# Editing a nanobody against the acidic face of YtxJ

The surface this nanobody covers runs along a β-strand, through a short loop and onto the C-terminal helix of its target, and it is rich in acidic side chains. The target is the bacillithiol system redox-active protein YtxJ, from the Bacteroidota/Chlorobiota group.

Target: MNWIPLTTETQLSEIKESSVTKPVVIFKHSTRCSISAVAKSRLERAAAPETISFYYLDLIKFRDISNRIAADFNVEHESPQVLLIRNGECVYDESHSGISMDEIVDHSN

Starting nanobody: QVQLAESGGGLVQAGGSLRLSCAASGRTDSIIRMGWFRQAPGKERDFVAGIKLSGGRTYYADSVKGRFTITRDNYKNTLYLQMDSLKPEDTAVYYCKGLVYDPDGDIYYAVWGQGTLVTVSS

Structure prediction before any mutation:
Amino acid sequence: MNWIPLTTETQLSEIKESSVTKPVVIFKHSTRCSISAVAKSRLERAAAPETISFYYLDLIKFRDISNRIAADFNVEHESPQVLLIRNGECVYDESHSGISMDEIVDHSN
Amino acid sequence: QVQLAESGGGLVQAGGSLRLSCAASGRTDSIIRMGWFRQAPGKERDFVAGIKLSGGRTYYADSVKGRFTITRDNYKNTLYLQMDSLKPEDTAVYYCKGLVYDPDGDIYYAVWGQGTLVTVSS
């Protein structure tokens, strides 16, 4: 699993642009939460497709970016949460123990 | 435990409309989201539209946005796809999908219908 750290608001613009040609997943992760750690571990154990870019957001450090994601993509914040971005829009989101690589892949086509 | 049955497919002229139905039966209170997918001959199965049952948030693929509307009748446990302004490229087998959560085993699994064929002629 090759996570791309999401640490700047400029990267959100880059995600929107790159999502036109390659789907992007944003994973919101809380380092203080065991449910979030389980979700992260489950994604890391799955076979990550090379056709999707995976970004990792540390919710403790980057609260402002988390707020921008909820506003820009019009998706209520959850922790943990994945958002699948295509053509600059969120086309799938899931939270907590529902987070699954199989579901991400199903929605990415 | 959960079964999905699609209906409403058929032959329609370009510019026309069609409404697909997906009846859910069995332990339907275990379903947490539903959606429509489609597969054209020789292609992978593509996402069309989805709905989260909690809160009712809907999602659409770019190619159908503004033309298709997903809705659900909670009382009848039936998912609908209203397809307007149909194009020949919408020709595909359309599948209903339900994501089921079983809390007894903390297990998530997908259930698929058998599909209904939509053919859009020019």
């Amino acid at each position: 699993m090759n996570w791309i750290p999401l640490t700047t608001e400029t990267q959100l613009s880059e995600i929107k642009e790159s999502s036109v040609t390659k789907p992007v997943v944003i994973f919101k992760h809380s380092t203080r939460c065991s449910i979030s750690a389980v979700a992260k571990s489950r994604l890391e154990r799955a076979a990550a497709p090379e056709t999707i870019s995976f970004y990792y957001l540390d919710l403790i450090k980057f609260r402002d970016i988390s707020n921008r994601i909820a506003a820009d993509f019009n998706v209520e914040h959850e922790s943990p949460q994945v958002l699948l971005i295509r053509n600059g829009e969120c086309v799938y989101d899931e939270s907590h123990s529902g987070i699954s690589m199989d579901e991400i892949v199903d929605h990415s086509n | 435990q959960v079964q999905l049955a699609e209906s409403g497919g058929g032959l329609v002229q370009a510019g026309g409309s069609l409404r697909l139905s997906c009846a859910a039966s069995g332990r339907t209170d275990s379903i947490i989201r539903m959606g429509w997918f489609r597969q054209a001959p020789g292609k992978e199965r593509d996402f069309v539209a989805g709905i989260k049952l909690s809160g009712g948030r809907t999602y659409y693929a770019d190619s159908v946005k503004g033309r298709f509307t997903i809705t659900r009748d909670n009382y009848k446990n039936t998912l609908y796809l209203q397809m307007d302004s149909l194009k020949p490229e919408d020709t595909a087998v359309y599948y209903c999908k339900g994501l089921v959560y079983d809390p007894d085993g903390d297990i998530y699994y997908a259930v698929w219908g058998q599909g209904t064929l939509v053919t859009v002629s020019s």

All structures and binding outcomes here are predicted, and none is measured. Numbering is sequential along each chain, with no antibody scheme. Each round edits the template, meaning the best design so far.

## Round 1: Lys52Arg/Arg57Ser/Lys97Arg

Lys52Arg/Arg57Ser/Lys97Arg is expected to reduce affinity sharply. In the starting design, CDR2's Lys52 and Arg57 form salt bridges with target Asp93, while CDR3's Lys97 pairs with target Glu103 and Asp106. The variant has no reliable binding mode, so the lost charge and the bulkier arginines are both suspects.

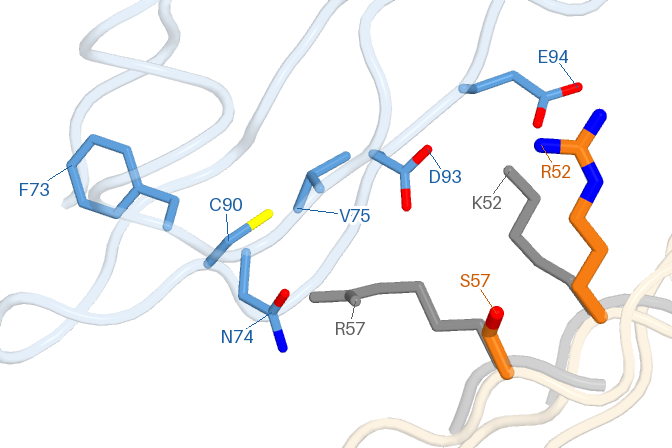
Arg57Ser and Lys52Arg near target Asn74 and Asp93, with old side chains gray, new ones orange and target residues blue. Each close-up shows one of several predicted models, with close polar atoms joined by dashes; the text follows the consensus of the predictions, so the two can differ.

## Round 2: Tyr59Phe

A large drop in affinity is expected from Tyr59Phe. In CDR2, Tyr59 lies against target Cys90, Val91 and Tyr92 and hydrogen-bonds to target Asp93. Phenylalanine keeps the ring, yet the nanobody cannot be placed confidently, which suggests the hydroxyl matters.

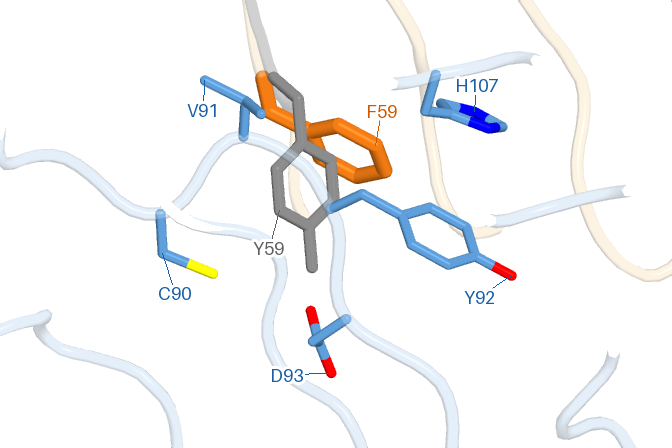
Tyr59Phe beside target Cys90 through Asp93.

## Round 3: Ile32His

Ile32His is expected to enhance affinity. This CDR1 isoleucine only grazes target Glu94, whereas histidine rests against it and adds a hydrogen bond. A polar partner probably suits the carboxylate better. Although binder Tyr108 loses its hydrogen bond to target Ser97, this becomes the template.

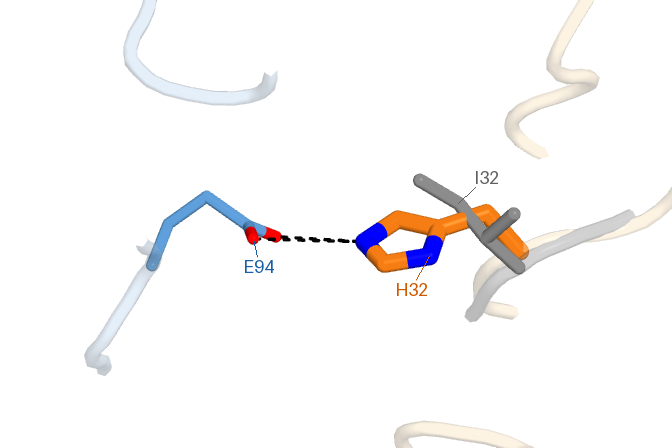
Ile32His beside target Glu94.

## Round 4: Arg33Val

With Arg33Val, expected affinity falls steeply. CDR1's Arg33 touches three target residues, leaning on Tyr92, hydrogen-bonding to the Asp93 backbone and pairing with Glu94. Valine has neither the reach nor the charge, which may be why no convincing complex emerges.

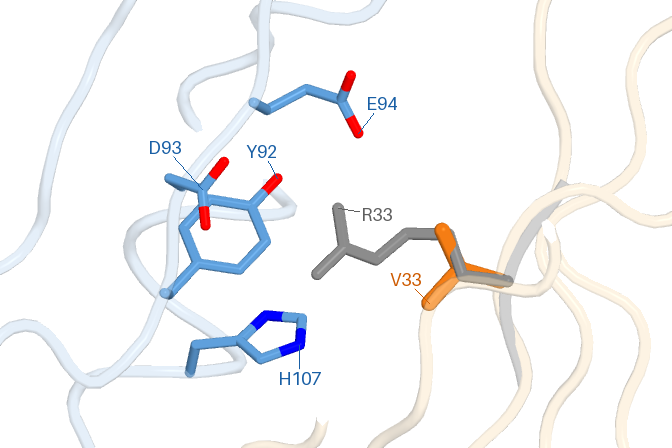
Arg33Val near target Tyr92, Asp93 and Glu94.

## Round 5: Lys97Leu/Leu99Met/Asp106Glu

Together, Lys97Leu/Leu99Met/Asp106Glu are expected to reduce affinity greatly. In the template's CDR3, Leu99 touches target Glu103, and the binder's own Asp106 hydrogen-bonds to target Ser97. The variant's placement is uncertain. Losing both Lys97 salt bridges is a plausible cause, though that edit is not isolated.

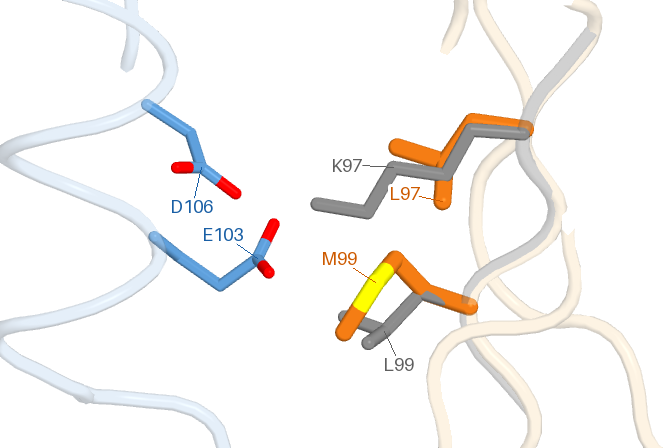
Leu99Met and Lys97Leu near target Glu103 and Asp106.

## Round 6: Tyr59Gly

Tyr59Gly brings a large reduction in expected affinity. Glycine removes both the ring covering the target strand and the hydrogen bond to target Asp93, and it may also loosen the backbone. No dependable pose remains.

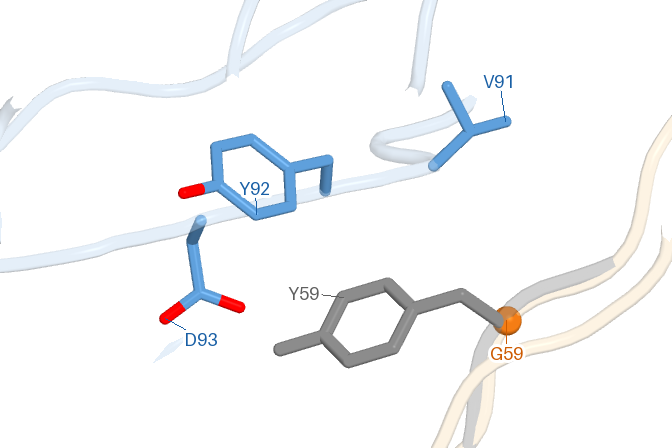
Tyr59Gly beside target Val91, Tyr92 and Asp93.

## Round 7: Tyr108Glu

Affinity is expected to be much lower with Tyr108Glu. This CDR3 tyrosine rests on the target loop at Ser97 and Gly98, and the variant has no clear docking position. Trading a broad ring for a negative charge probably suits this acidic surface poorly.

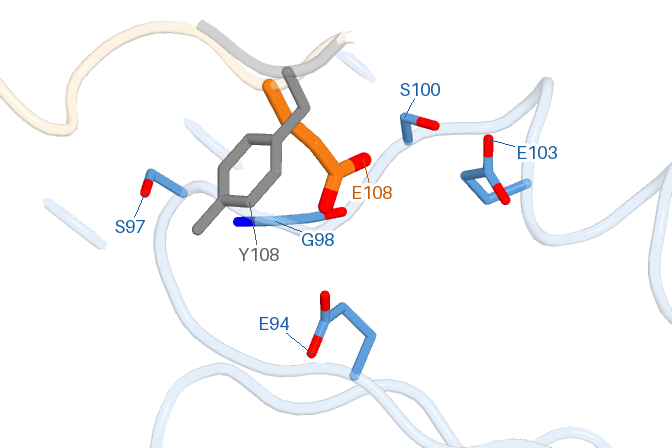
Tyr108Glu near target Ser97, Gly98 and Glu103.

## Round 8: Arg33Lys/Asp106Asn/Tyr108Thr

Arg33Lys/Asp106Asn/Tyr108Thr is expected to reduce affinity severely. Lys33 keeps the polar links to target Asp93 and Glu94 but loses target Tyr92. Binder Asn106 only brushes target Arg42 and Ser97, giving up a hydrogen bond, and Thr108 reaches only target Gly98. These small losses may add up.

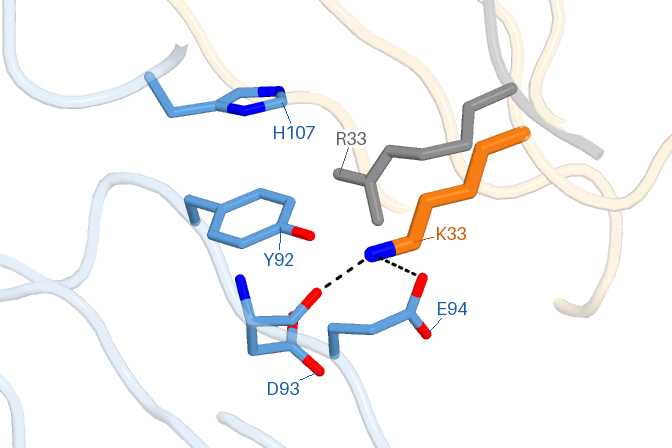
Arg33Lys near target Tyr92, Asp93 and Glu94.

## Round 9: Ala110Pro

Ala110Pro is expected to enhance affinity and joins the template. Neither residue at this CDR3 position makes steady contact with the target. Framework Glu44 gains a hydrogen bond to target Asn109, but the contacts offer no direct explanation. Proline may stiffen the loop in a useful shape.

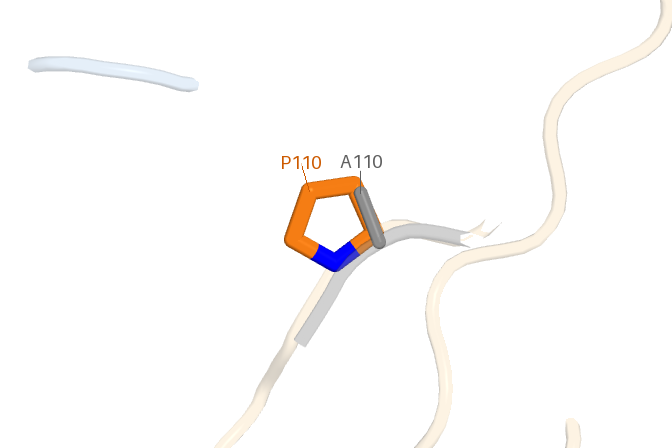
Ala110Pro in the nanobody.

## Round 10: Leu99Asp

Leu99Asp carries a heavy expected cost in affinity. Where leucine rests against target Glu103, aspartate puts a negative charge near both that residue and target Glu94. Repulsion likely outweighs gains elsewhere, including a salt bridge from binder Arg45 to target Asp106.

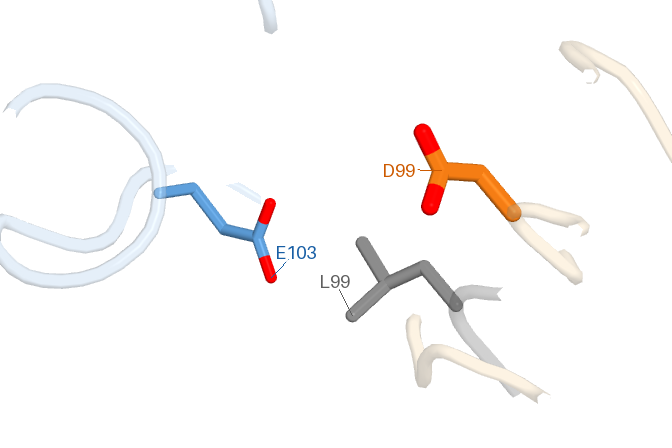
Leu99Asp beside target Glu103.

## Round 11: Arg57His

Arg57His is expected to leave affinity about unchanged. Histidine keeps the hydrogen bond to the target's Asn74 backbone but drops the salt bridge to its Asp93. That bridge seems dispensable, perhaps because binder Lys52 supplies another. The template keeps Arg57.

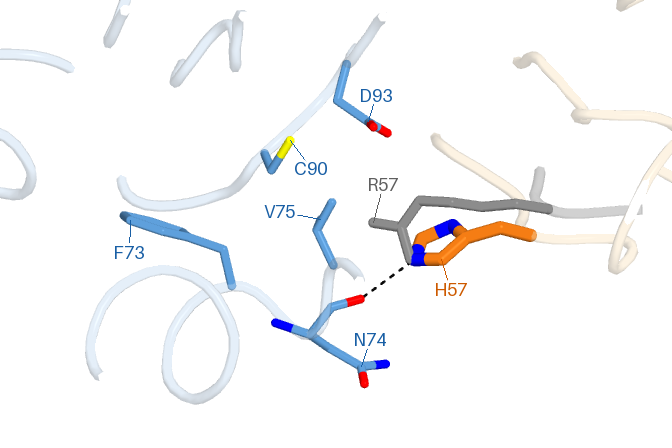
Arg57His near target Asn74 and Asp93.

## Round 12: Arg33Thr/Tyr59His/Asp106Glu

For Arg33Thr/Tyr59His/Asp106Glu, the expectation is greatly reduced affinity. The edits replace two residues gripping the target strand and lengthen the partner of target Ser97, leaving no trustworthy pose. Earlier single edits point to binder positions 33 and 59, but the effects cannot be separated here.

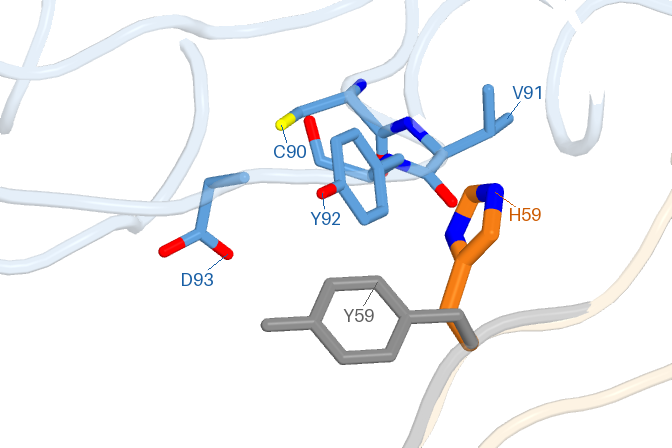
Tyr59His beside target Cys90 through Asp93.

## Round 13: Tyr59Ser/Leu99Glu/Tyr108Phe

Tyr59Ser/Leu99Glu/Tyr108Phe is expected to reduce affinity drastically. The new contacts are unresolved, but Ser59 lacks the ring that covers the target strand, and Glu99 could repel target Glu103. That leaves little to infer about the milder Phe108.

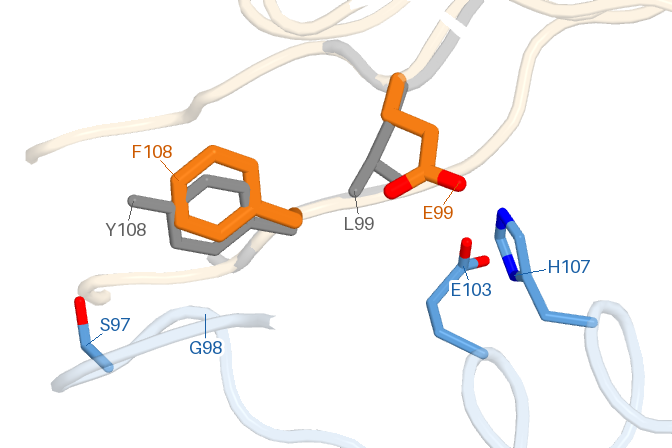
Tyr108Phe and Leu99Glu near target Ser97, Gly98 and Glu103.

## Round 14: His32Tyr/Arg57His/Leu99Arg

Enhanced affinity is expected from His32Tyr/Arg57His/Leu99Arg, and all three edits enter the template. Tyr32 preserves histidine's contacts with target Glu94, while His57 only skims target Asn74.

Arg99 keeps leucine's contact with target Glu103 and adds salt bridges to target Glu94 and Glu103, plus a hydrogen bond to the target's Gly98 backbone. A positive charge between two acids is the likeliest source of the gain and fits the Leu99Asp result, though Leu99Arg is not tested alone.

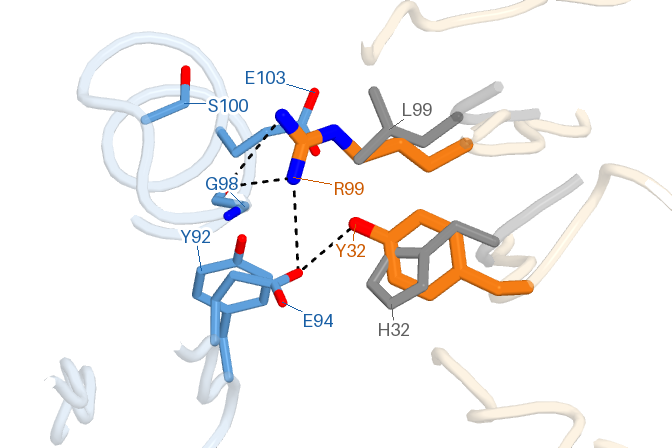
Leu99Arg and His32Tyr near target Glu94, Gly98 and Glu103.

## Round 15: Arg33Tyr/Lys97Arg/Arg99Phe

Expected affinity plunges with Arg33Tyr/Lys97Arg/Arg99Phe. Neutral rings replace two arginines serving target Glu94 and Glu103, and the partner of target Asp106 grows bulkier. The complex is no longer well defined, plausibly because so much charge pairing disappears.

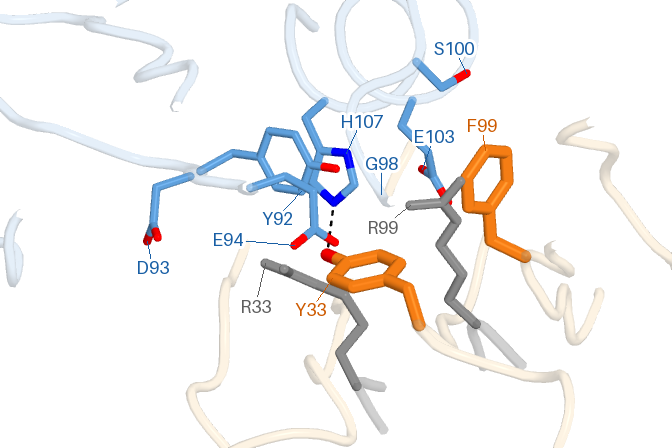
Arg99Phe and Arg33Tyr near target Tyr92, Glu94 and Glu103.

## Round 16: Tyr32Leu

Tyr32Leu is expected to reduce affinity. Tyrosine touches and hydrogen-bonds to target Glu94, while leucine finds no lasting contact. Alongside the isoleucine and histidine results, this suggests the position prefers a ring that can donate a hydrogen bond.

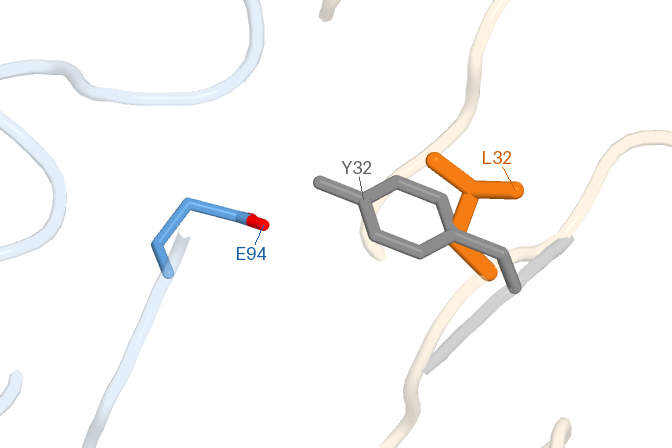
Tyr32Leu beside target Glu94.

## Round 17: Tyr59Phe

On the current template, Tyr59Phe is again expected to reduce affinity sharply. Without the hydroxyl that bonds to target Asp93, the pose becomes unreliable. The contacts gained since round 2 apparently cannot compensate.

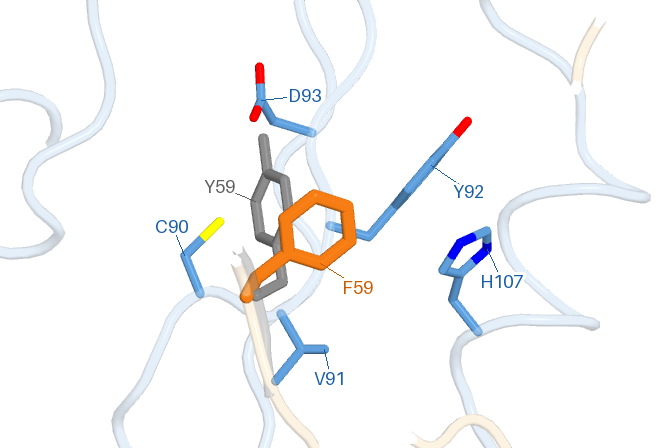
Tyr59Phe near target Cys90 through Asp93 and His107.

## Round 18: Tyr108Gln

Tyr108Gln lowers expected affinity. Glutamine hydrogen-bonds to both the side chain and backbone of target Ser97 but gives up the ring's packing against that loop. Binder Tyr32 also loses its packing, and Arg99 its salt bridge, with target Glu94, so the ring may help position its neighbors.

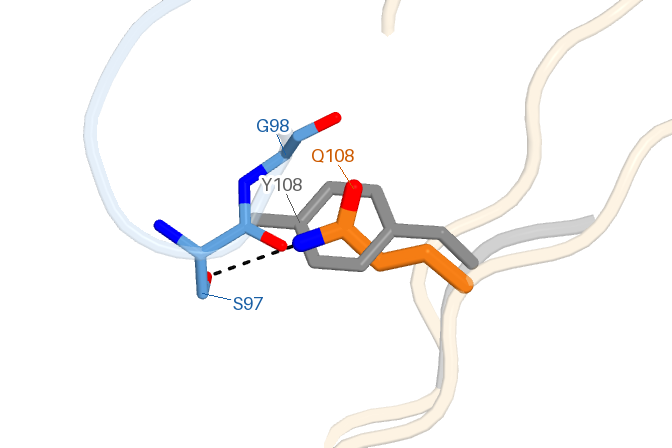
Tyr108Gln beside target Ser97 and Gly98.

## What this target wants

The best design comes from round 14. It carries Ile32Tyr/Arg57His/Leu99Arg/Ala110Pro relative to the start, with a confidently modelled interface and much higher expected affinity.

Final nanobody: QVQLAESGGGLVQAGGSLRLSCAASGRTDSIYRMGWFRQAPGKERDFVAGIKLSGGHTYYADSVKGRFTITRDNYKNTLYLQMDSLKPEDTAVYYCKGRVYDPDGDIYYPVWGQGTLVTVSS

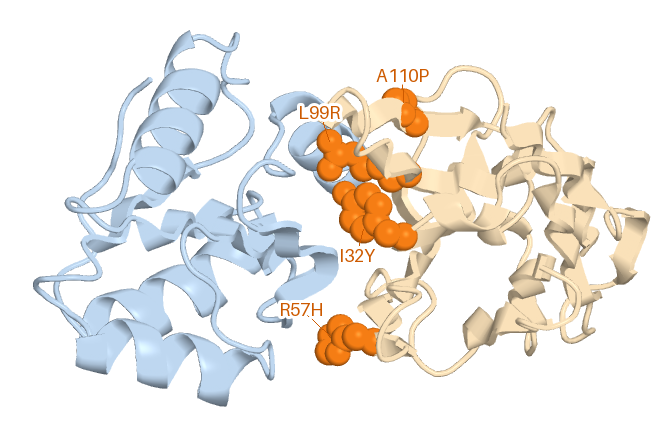
The final complex, with the target pale blue, the binder pale orange and side chains changed from the start as orange spheres.

The predictions favor positive side chains facing the target's acids: binder Arg33 at Glu94, Lys52 at Asp93, Lys97 at Glu103 and Asp106, and Arg99 between Glu94 and Glu103. The evidence for the lysines and Arg99 comes from contacts and combined edits.

They also favor tyrosine, hydroxyl included, at binder position 59, a hydrogen-bonding ring at 32, and Tyr108 over the target loop. Binder Pro110 appears to help indirectly, and position 57 accepts arginine or histidine. The unedited framework residues Phe37 and Phe47 cover the target helix, while Asp62 and Lys65 meet target Asn87 and Glu89.

In the binder, the predictions argue against acids at 99 or 108, aliphatic residues at 32, and giving up Arg33, Tyr59 or the ring at 108.